Nanobody mutations against a mitochondrial translocase subunit

Target, a mitochondrial import inner membrane translocase subunit from Eurotiomycetidae (possibly one domain): MDQSLDVSKLSDADKKELSQHLQNESQKAAIQQNVHHLADTCWKKCITSKITSGRLDKNEEACASNCVDRWMDTNLAVLKHLETLQRQ

Starting nanobody: QVQLVESGGRLVQTGGSLRLSCAASGDTSSIFMVGWFRQAPGKEREFVAAINWIGSRTYYADSVAGRFTISRDNAKNTVALQMNSLKPEDTAIYYCAAQVGFNLENPKLYWGQGTQVTVSS

Here is the predicted structure of the unmutated complex.
Amino acid sequence: MDQSLDVSKLSDADKKELSQHLQNESQKAAIQQNVHHLADTCWKKCITSKITSGRLDKNEEACASNCVDRWMDTNLAVLKHLETLQRQ
Amino acid sequence: QVQLVESGGRLVQTGGSLRLSCAASGDTSSIFMVGWFRQAPGKEREFVAAINWIGSRTYYADSVAGRFTISRDNAKNTVALQMNSLKPEDTAIYYCAAQVGFNLENPKLYWGQGTQVTVSS
Repeated sequence: MDQSLDVSKLSDADKKELSQHLQNESQKAAIQQNVHHLADTCWKKCITSKITSGRLDKNEEACASNCVDRWMDTNLAVLKHLETLQRQ
Repeated sequence: QVQLVESGGRLVQTGGSLRLSCAASGDTSSIFMVGWFRQAPGKEREFVAAINWIGSRTYYADSVAGRFTISRDNAKNTVALQMNSLKPEDTAIYYCAAQVGFNLENPKLYWGQGTQVTVSS
């Protein structure tokens, strides 16, 4: 028995609900990818010594927090820079 | 493909309030940040406000900080700009822009057509 969803048999209301769900799941996936990339970038910059206690020290924690903040402000800078390039 | 449609621009009196809306459609899952820009006649377009797509951070130009509030409704794929204490200097065409591209890879900026805001004395 074919267990795949047959979209052609859904009502218009069901199609709208399915589309919204898929969009929400796609947005969650994009956020997760963003967090993974951010975590990897900040880890490589901030964790330079062996972790022996399972906790970050004060300097590592401050570095990671600053790294996250810088990354978010960089995204705003990119937005503004793209706007400048598209002026004319 | 992302399409943006602004709405809500109109004539208002100095000191008044106005709410602009930017509706996004198409492949909105790739939107990373949404911003508002404005351009008055004879001036360069300038940044007004921005919000990341998940809504956790907002940014404002100094000239509008404290008077304008950017927000989003993720369920409706809309971003709003609440404009209070309007001044004649706020008169401009307001444009919504969406930054597409994950983690700065191949970022692109998509624009709406603009909505006119006119603040009379």

The site is almost entirely helical, spanning target residues Gln20 to Leu38 and Val68 to Gln86, plus loop residue Arg87. All structures and binding effects here are predicted by computer, not measured. Numbering is sequential along each chain, with no antibody scheme. Mutated residues belong to the nanobody and their contact partners to the target. Each mutant is made from, and compared with, the best design so far, called the baseline.

1. Thr28→Arg/Phe32→Asn/Ile54→Val/Gly55→Leu alters CDR1 and CDR2 of the starting nanobody, whose placement is too uncertain to assign contacts. The set is predicted to boost binding and becomes the baseline. Arg28 and Asn32 hydrogen-bond to target Asn24 and Asn75 respectively, while Val54 rests on Val35 and Leu55 on Met72. Matching polar with polar and hydrophobic with hydrophobic probably helps, though no single mutation can be credited.

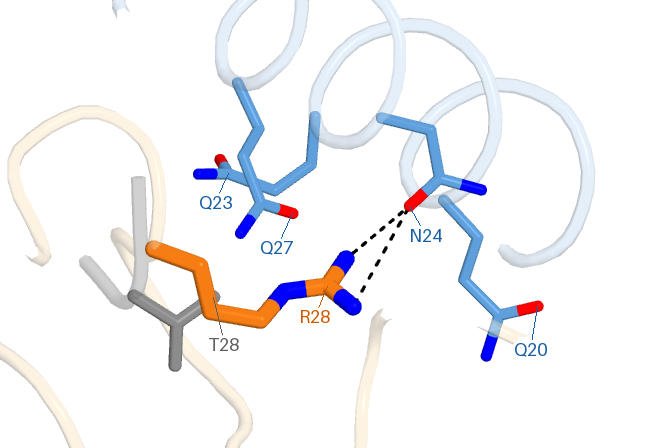
Thr28→Arg near target Gln20, Gln23, Asn24 and Gln27, with the old side chain gray, the new one orange and target residues blue. Throughout, dashed lines are the polar contacts of just the one model drawn; the description keeps to bonds found in a majority of the models.

2. Gln99→Leu replaces a CDR3 residue lying against target Leu79. The result is a predicted gain, and it is carried forward. Leu99 contacts Asn75, Val78 and Leu79, a largely hydrophobic patch that likely suits leucine better than an amide.

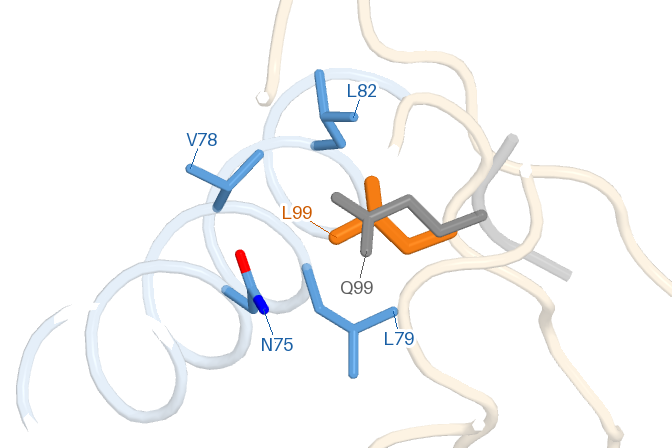
Gln99→Leu with target Asn75, Val78, Leu79 and Leu82.

3. In Arg28→Lys/Gly35→Asp/Leu55→His, the outgoing arginine hydrogen-bonds to target Asn24 and Gln27, the glycine grazes Leu79, and the leucine sits on Trp71 and Met72. Binding is predicted to diminish sharply. No reliable placement emerges; putting charged or polar groups beside hydrophobic surface is one possible cause.

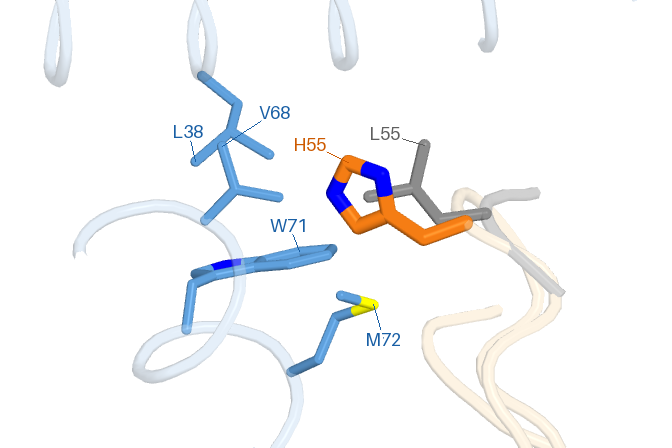
Leu55→His, laid onto the baseline pose, with target Leu38, Val68, Trp71 and Met72.

4. Tyr59→Thr shortens a CDR2 residue that contacts target Asp73 and Leu76 and hydrogen-bonds to Asp73 and the backbone of Met72 and Asp73. This is predicted to be harmful. Thr59 keeps only Leu76, presumably because its hydroxyl cannot reach as far.

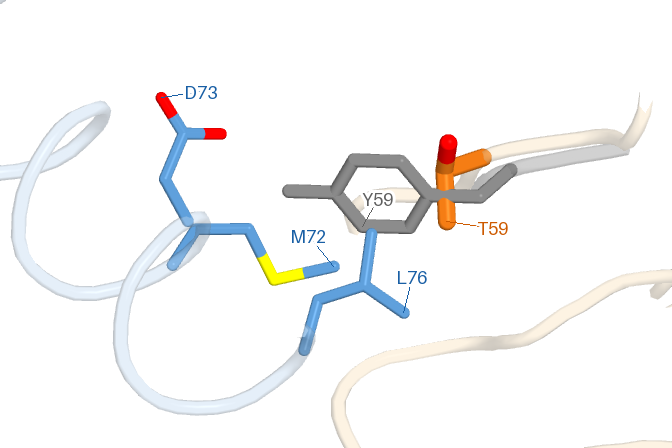
Tyr59→Thr with target Met72, Asp73 and Leu76.

5. Arg57→Tyr/Asn103→Gly/Leu109→Tyr spans CDR2 and CDR3. Arg57 forms a salt bridge with target Asp69 and touches Met72, Asn103 brushes His37, and Leu109 lies along Leu79, Leu82, Glu83 and Gln86. A large loss is predicted, and the nanobody can no longer be placed with confidence. Removing the charge pair or crowding position 109 could be responsible.

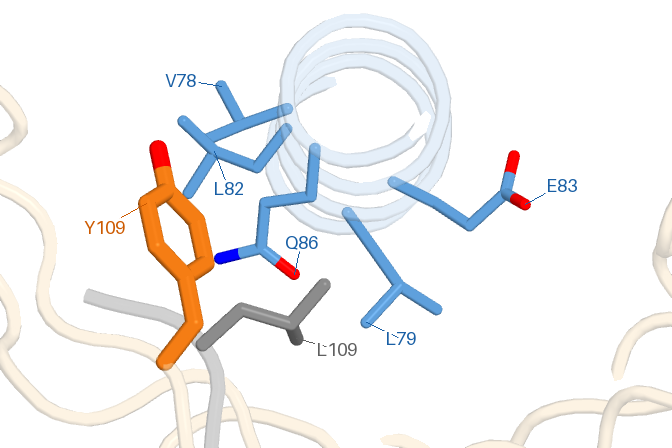
Leu109→Tyr, laid onto the baseline pose, with target Val78, Leu79, Leu82, Glu83 and Gln86.

6. Asn52→Tyr enlarges a CDR2 residue next to target Met72. The mutation is predicted to diminish binding. Tyr52 contacts Trp71, Met72 and Asn75 and adds hydrogen bonds, but nanobody Arg28 loses its bonds to Asn24 and Gln27. The ring may shift the nanobody, trading distant contacts for local ones.

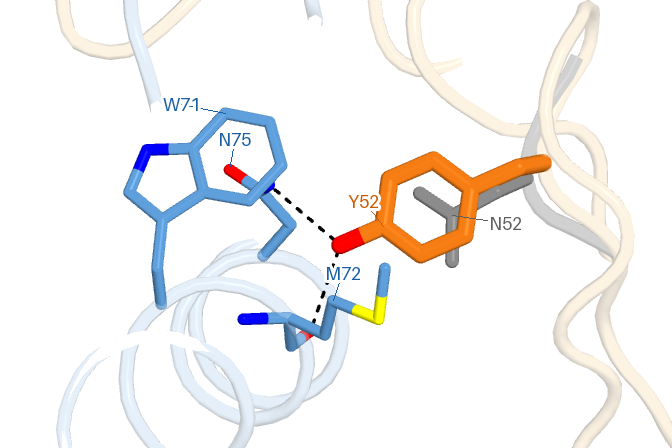
Asn52→Tyr, with the old binder laid onto the new pose, beside target Trp71, Met72 and Asn75.

7. Leu55→Met/Pro107→Asp/Lys108→Trp changes a leucine on target Trp71 and Met72, a proline on Val78 and Leu82, and a lysine just reaching Leu82. The outcome is a predicted loss. Trp108 meets Gln86, but Met55 gives up Trp71, Asp107 hardly reaches the proline's partners, and Arg28's bonds to Asn24 and Gln27 disappear. Poorer hydrophobic coverage may contribute.

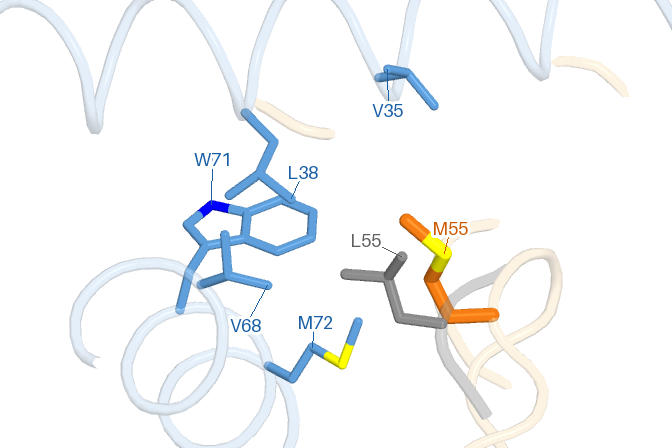
Leu55→Met with target Val35, Leu38, Val68, Trp71 and Met72.

8. Before Met33→Gln/Asn52→Ile/Trp53→Ser, the methionine contacts target Asn75, Leu76 and Leu79, the asparagine meets Met72, and the tryptophan skims Ile31. The combination is predicted to boost binding greatly and becomes the baseline. Gln33 hydrogen-bonds to the Asn75 backbone while retaining Leu79, Ile52 stays on Met72, and Ser53 settles against Ile31. Nanobody Val54 also reaches Trp71. Less bulk at 53 may allow closer seating, but the three contributions cannot be separated.

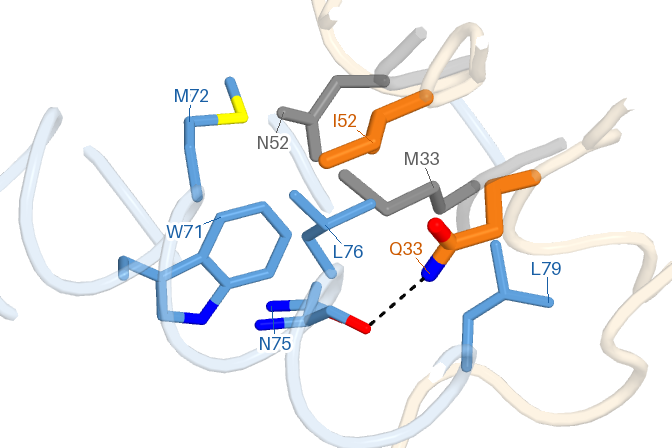
Met33→Gln/Asn52→Ile with target Trp71, Met72, Asn75, Leu76 and Leu79.

9. Gly35→Glu/Ser53→Lys/Tyr59→Lys places charges where the glycine borders target Leu79, the serine meets Ile31, and the tyrosine contacts Met72 and Leu76 and hydrogen-bonds to Asp73. This is predicted to be very harmful, leaving no dependable pose. Long charged side chains probably fit these partly hydrophobic spots poorly.

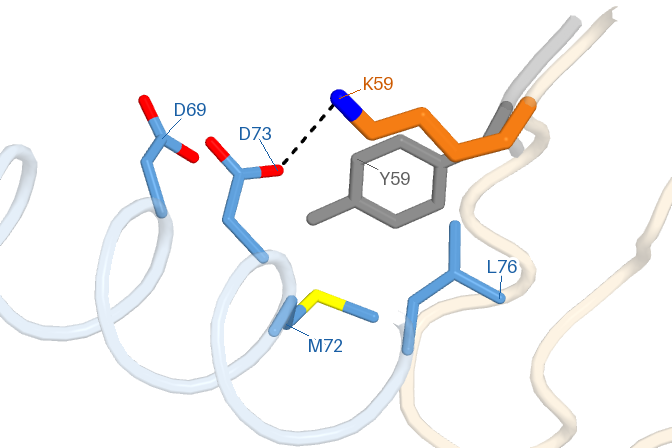
Tyr59→Lys with target Asp69, Met72, Asp73 and Leu76.

10. Gly26→Ser/Ile52→Leu/Leu99→Asn involves a glycine at the edge of target Gln23, an isoleucine on Met72, and a leucine on Val78 and Leu79. The predicted loss is large. Nanobody Ser26 remains peripheral and Leu52 adds Asn75, but Asn99 only grazes Leu82, and Arg28 loses bonds to Gln23 and Asn24. Uncovering Val78 and Leu79 is a plausible contributor.

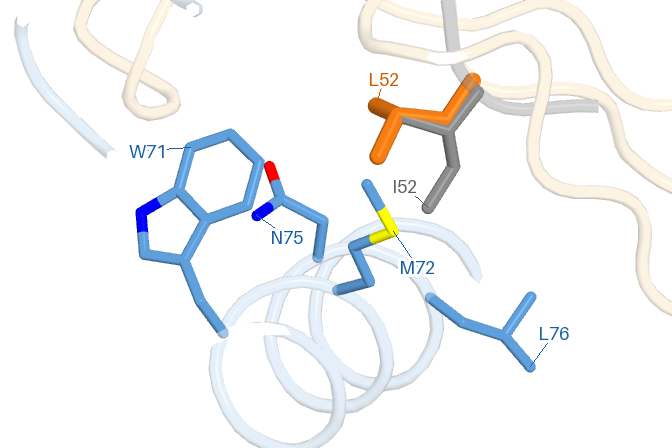
Ile52→Leu with target Trp71, Met72, Asn75 and Leu76.

11. Arg57→Phe alone replaces the residue that pairs with target Asp69 and leans on Met72. Binding is predicted to diminish greatly. Phe57 touches Val68 and Met72 but cannot form a salt bridge. The charge pair appears worth more than added hydrophobic contact, which also fits the Tyr57 mutant.

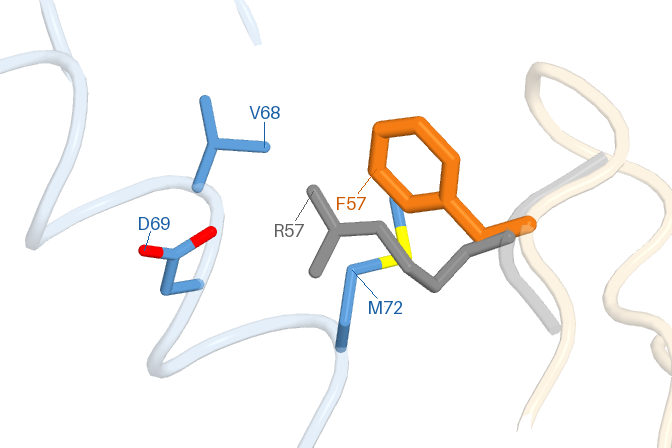
Arg57→Phe with target Val68, Asp69 and Met72.

12. Asp27→Tyr changes a CDR1 residue in marginal contact with target Gln23. It is predicted to be harmful. Tyr27 is equally marginal, while nanobody Arg28 loses its backbone bond to Gln23 and Ser29 leaves target Ser26. Despite a new backbone bond from nanobody Ile31 to Gln27, the loop may sit less favorably.

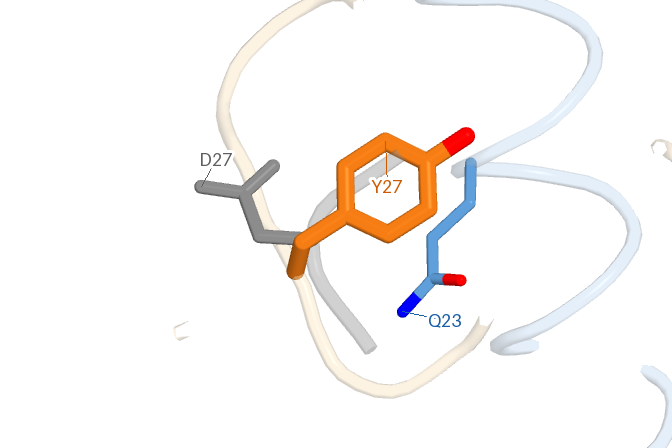
Asp27→Tyr with target Gln23.

13. Asn32→Gly/Gln33→Leu/Ile52→Leu/Phe102→Tyr touches all three CDRs. Asn32 and Gln33 hydrogen-bond to target Asn75, Gln33 also meets Leu79, Ile52 contacts Met72, and Phe102 contacts Asn34. Together they give a large predicted loss. Both leucines broaden their contacts, but Gly32 and Tyr102 have no lasting partner. Losing both hydrogen bonds to Asn75 may outweigh the extra packing.

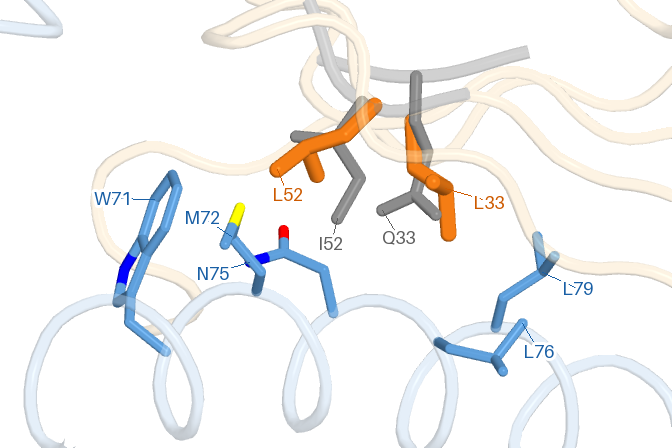
Gln33→Leu/Ile52→Leu with target Trp71, Met72, Asn75, Leu76 and Leu79.

14. Leu99→Ile moves the branch point of the side chain covering target Val78 and Leu79. The swap is predicted to diminish binding. Ile99 retains only Leu79, suggesting that shape matters as well as hydrophobicity.

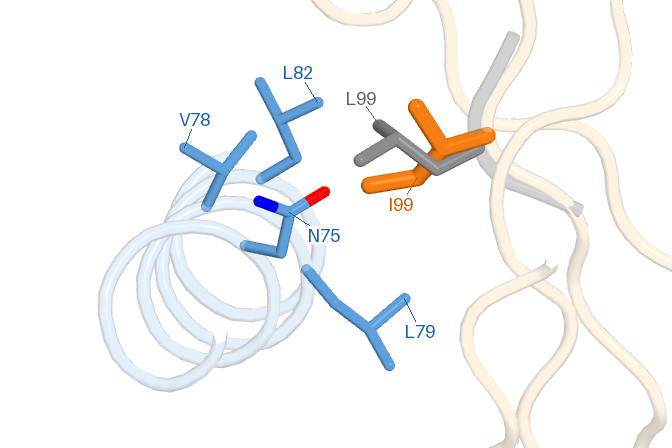
Leu99→Ile with target Asn75, Val78, Leu79 and Leu82.

15. Leu99→Tyr puts a ring in place of that same leucine on target Val78 and Leu79. A loss is predicted. Tyr99 reaches Val78 and Leu82 but misses Leu79. Of the five residues tried here, only leucine covers both Val78 and Leu79, which may explain its advantage.

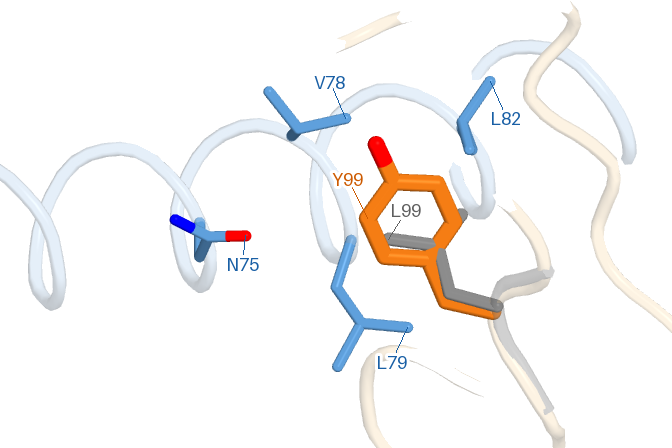
Leu99→Tyr with target Asn75, Val78, Leu79 and Leu82.

16. In Gln33→Ile/Ile52→Pro/Asn106→Ser, the glutamine bonds to the target Asn75 backbone and touches Leu79, the isoleucine rests on Met72, and the asparagine has no stable partner. The set is predicted to be very harmful. Ile33 contacts Leu76 and Leu79 without the hydrogen bond, Pro52 scarcely reaches Met72, and Ser106 stays unengaged. The first two changes seem the likelier causes.

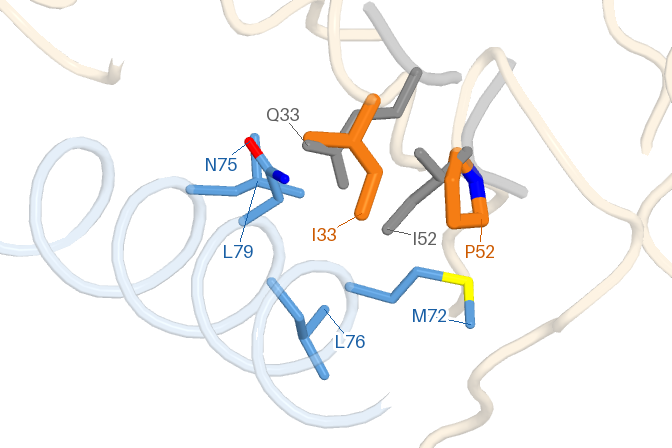
Gln33→Ile/Ile52→Pro with target Met72, Asn75, Leu76 and Leu79.

17. Asp27→Arg/Ser29→Arg/Leu104→Pro replaces an aspartate brushing target Gln23, a serine on Ser26, and a CDR3 leucine on Asn75 and Val78. Binding is predicted to diminish steeply. Arg27 and Pro104 make no sustained contact, Arg29 only skims Gln27, and Arg28 loses bonds to Gln23 and Asn24. Both loops appear to lose some grip.

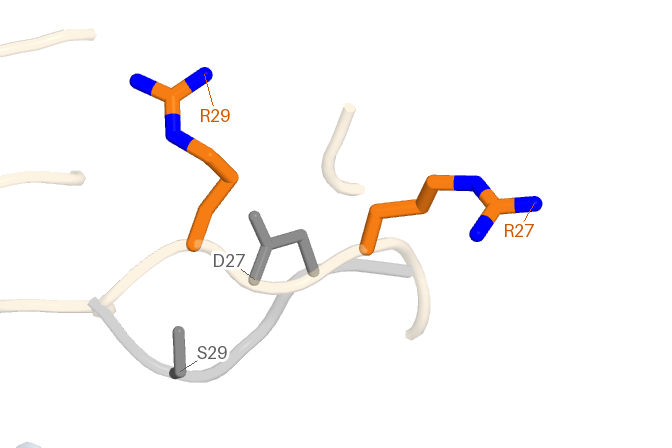
Ser29→Arg/Asp27→Arg, with the old binder laid onto the new pose and no target residue close enough to draw.

18. Ser29→Lys lengthens the CDR1 residue touching target Ser26. It is predicted to be harmless, with no clear gain, so the baseline stands. Lys29 keeps that contact and nanobody Arg28 adds a hydrogen bond to Gln20. This edge position may leave room for a longer side chain.

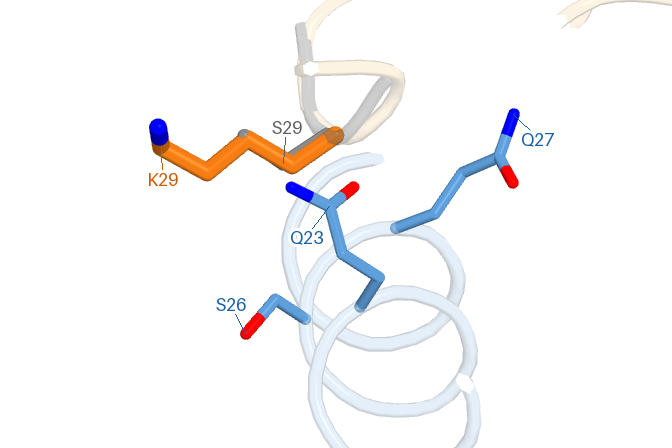
Ser29→Lys with target Gln23, Ser26 and Gln27.

The best design is mutant 8, which also carries the mutations of mutants 1 and 2. Its interface is confidently modelled, and it is predicted to bind far better than the starting nanobody.

Final sequence: QVQLVESGGRLVQTGGSLRLSCAASGDRSSINQVGWFRQAPGKEREFVAAIISVLSRTYYADSVAGRFTISRDNAKNTVALQMNSLKPEDTAIYYCAALVGFNLENPKLYWGQGTQVTVSS

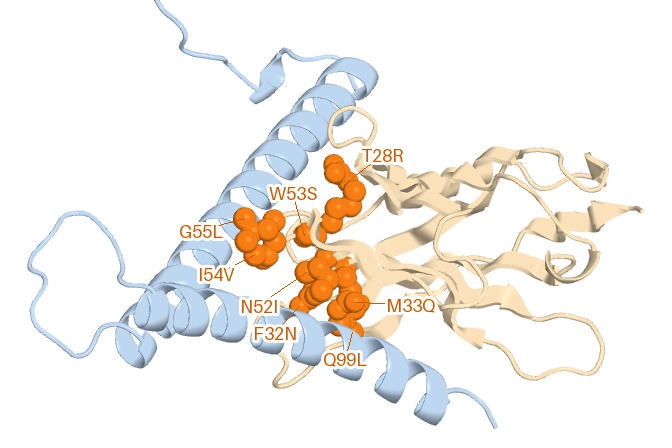
The final complex, with the target pale blue, the nanobody pale orange and side chains that differ from the start as orange spheres.

The predictions favor a binder that covers this target's hydrophobic helical surface while satisfying nearby polar groups. Single mutations give the clearest evidence: leucine at nanobody position 99 to span target Val78 and Leu79, arginine at 57 to pair with Asp69, and tyrosine at 59 to reach Asp73.

Combined mutations support Arg28 for bonding to target Gln23, Asn24 and Gln27, and amides at 32 and 33 for Asn75. They also support aliphatic residues at 52, 54 and 55 over target Val35, Trp71 and Met72, with a small serine at 53. Nanobody Leu104, Pro107 and Leu109 continue the coverage from target Val78 to Gln86. Framework residues, unchanged throughout, complete the interface: Phe37 and Phe47 contact the Leu76 to Glu83 stretch, while Glu44 and Arg45 pair with Arg87 and Glu83 respectively.

The predictions disfavor aromatic replacements at nanobody positions 27, 52, 57 and 99 and, less certainly, charges at 35 or 53 and new prolines at 52 or 104. Extra contacts are a poor guide when they cost an existing salt bridge or hydrogen bond.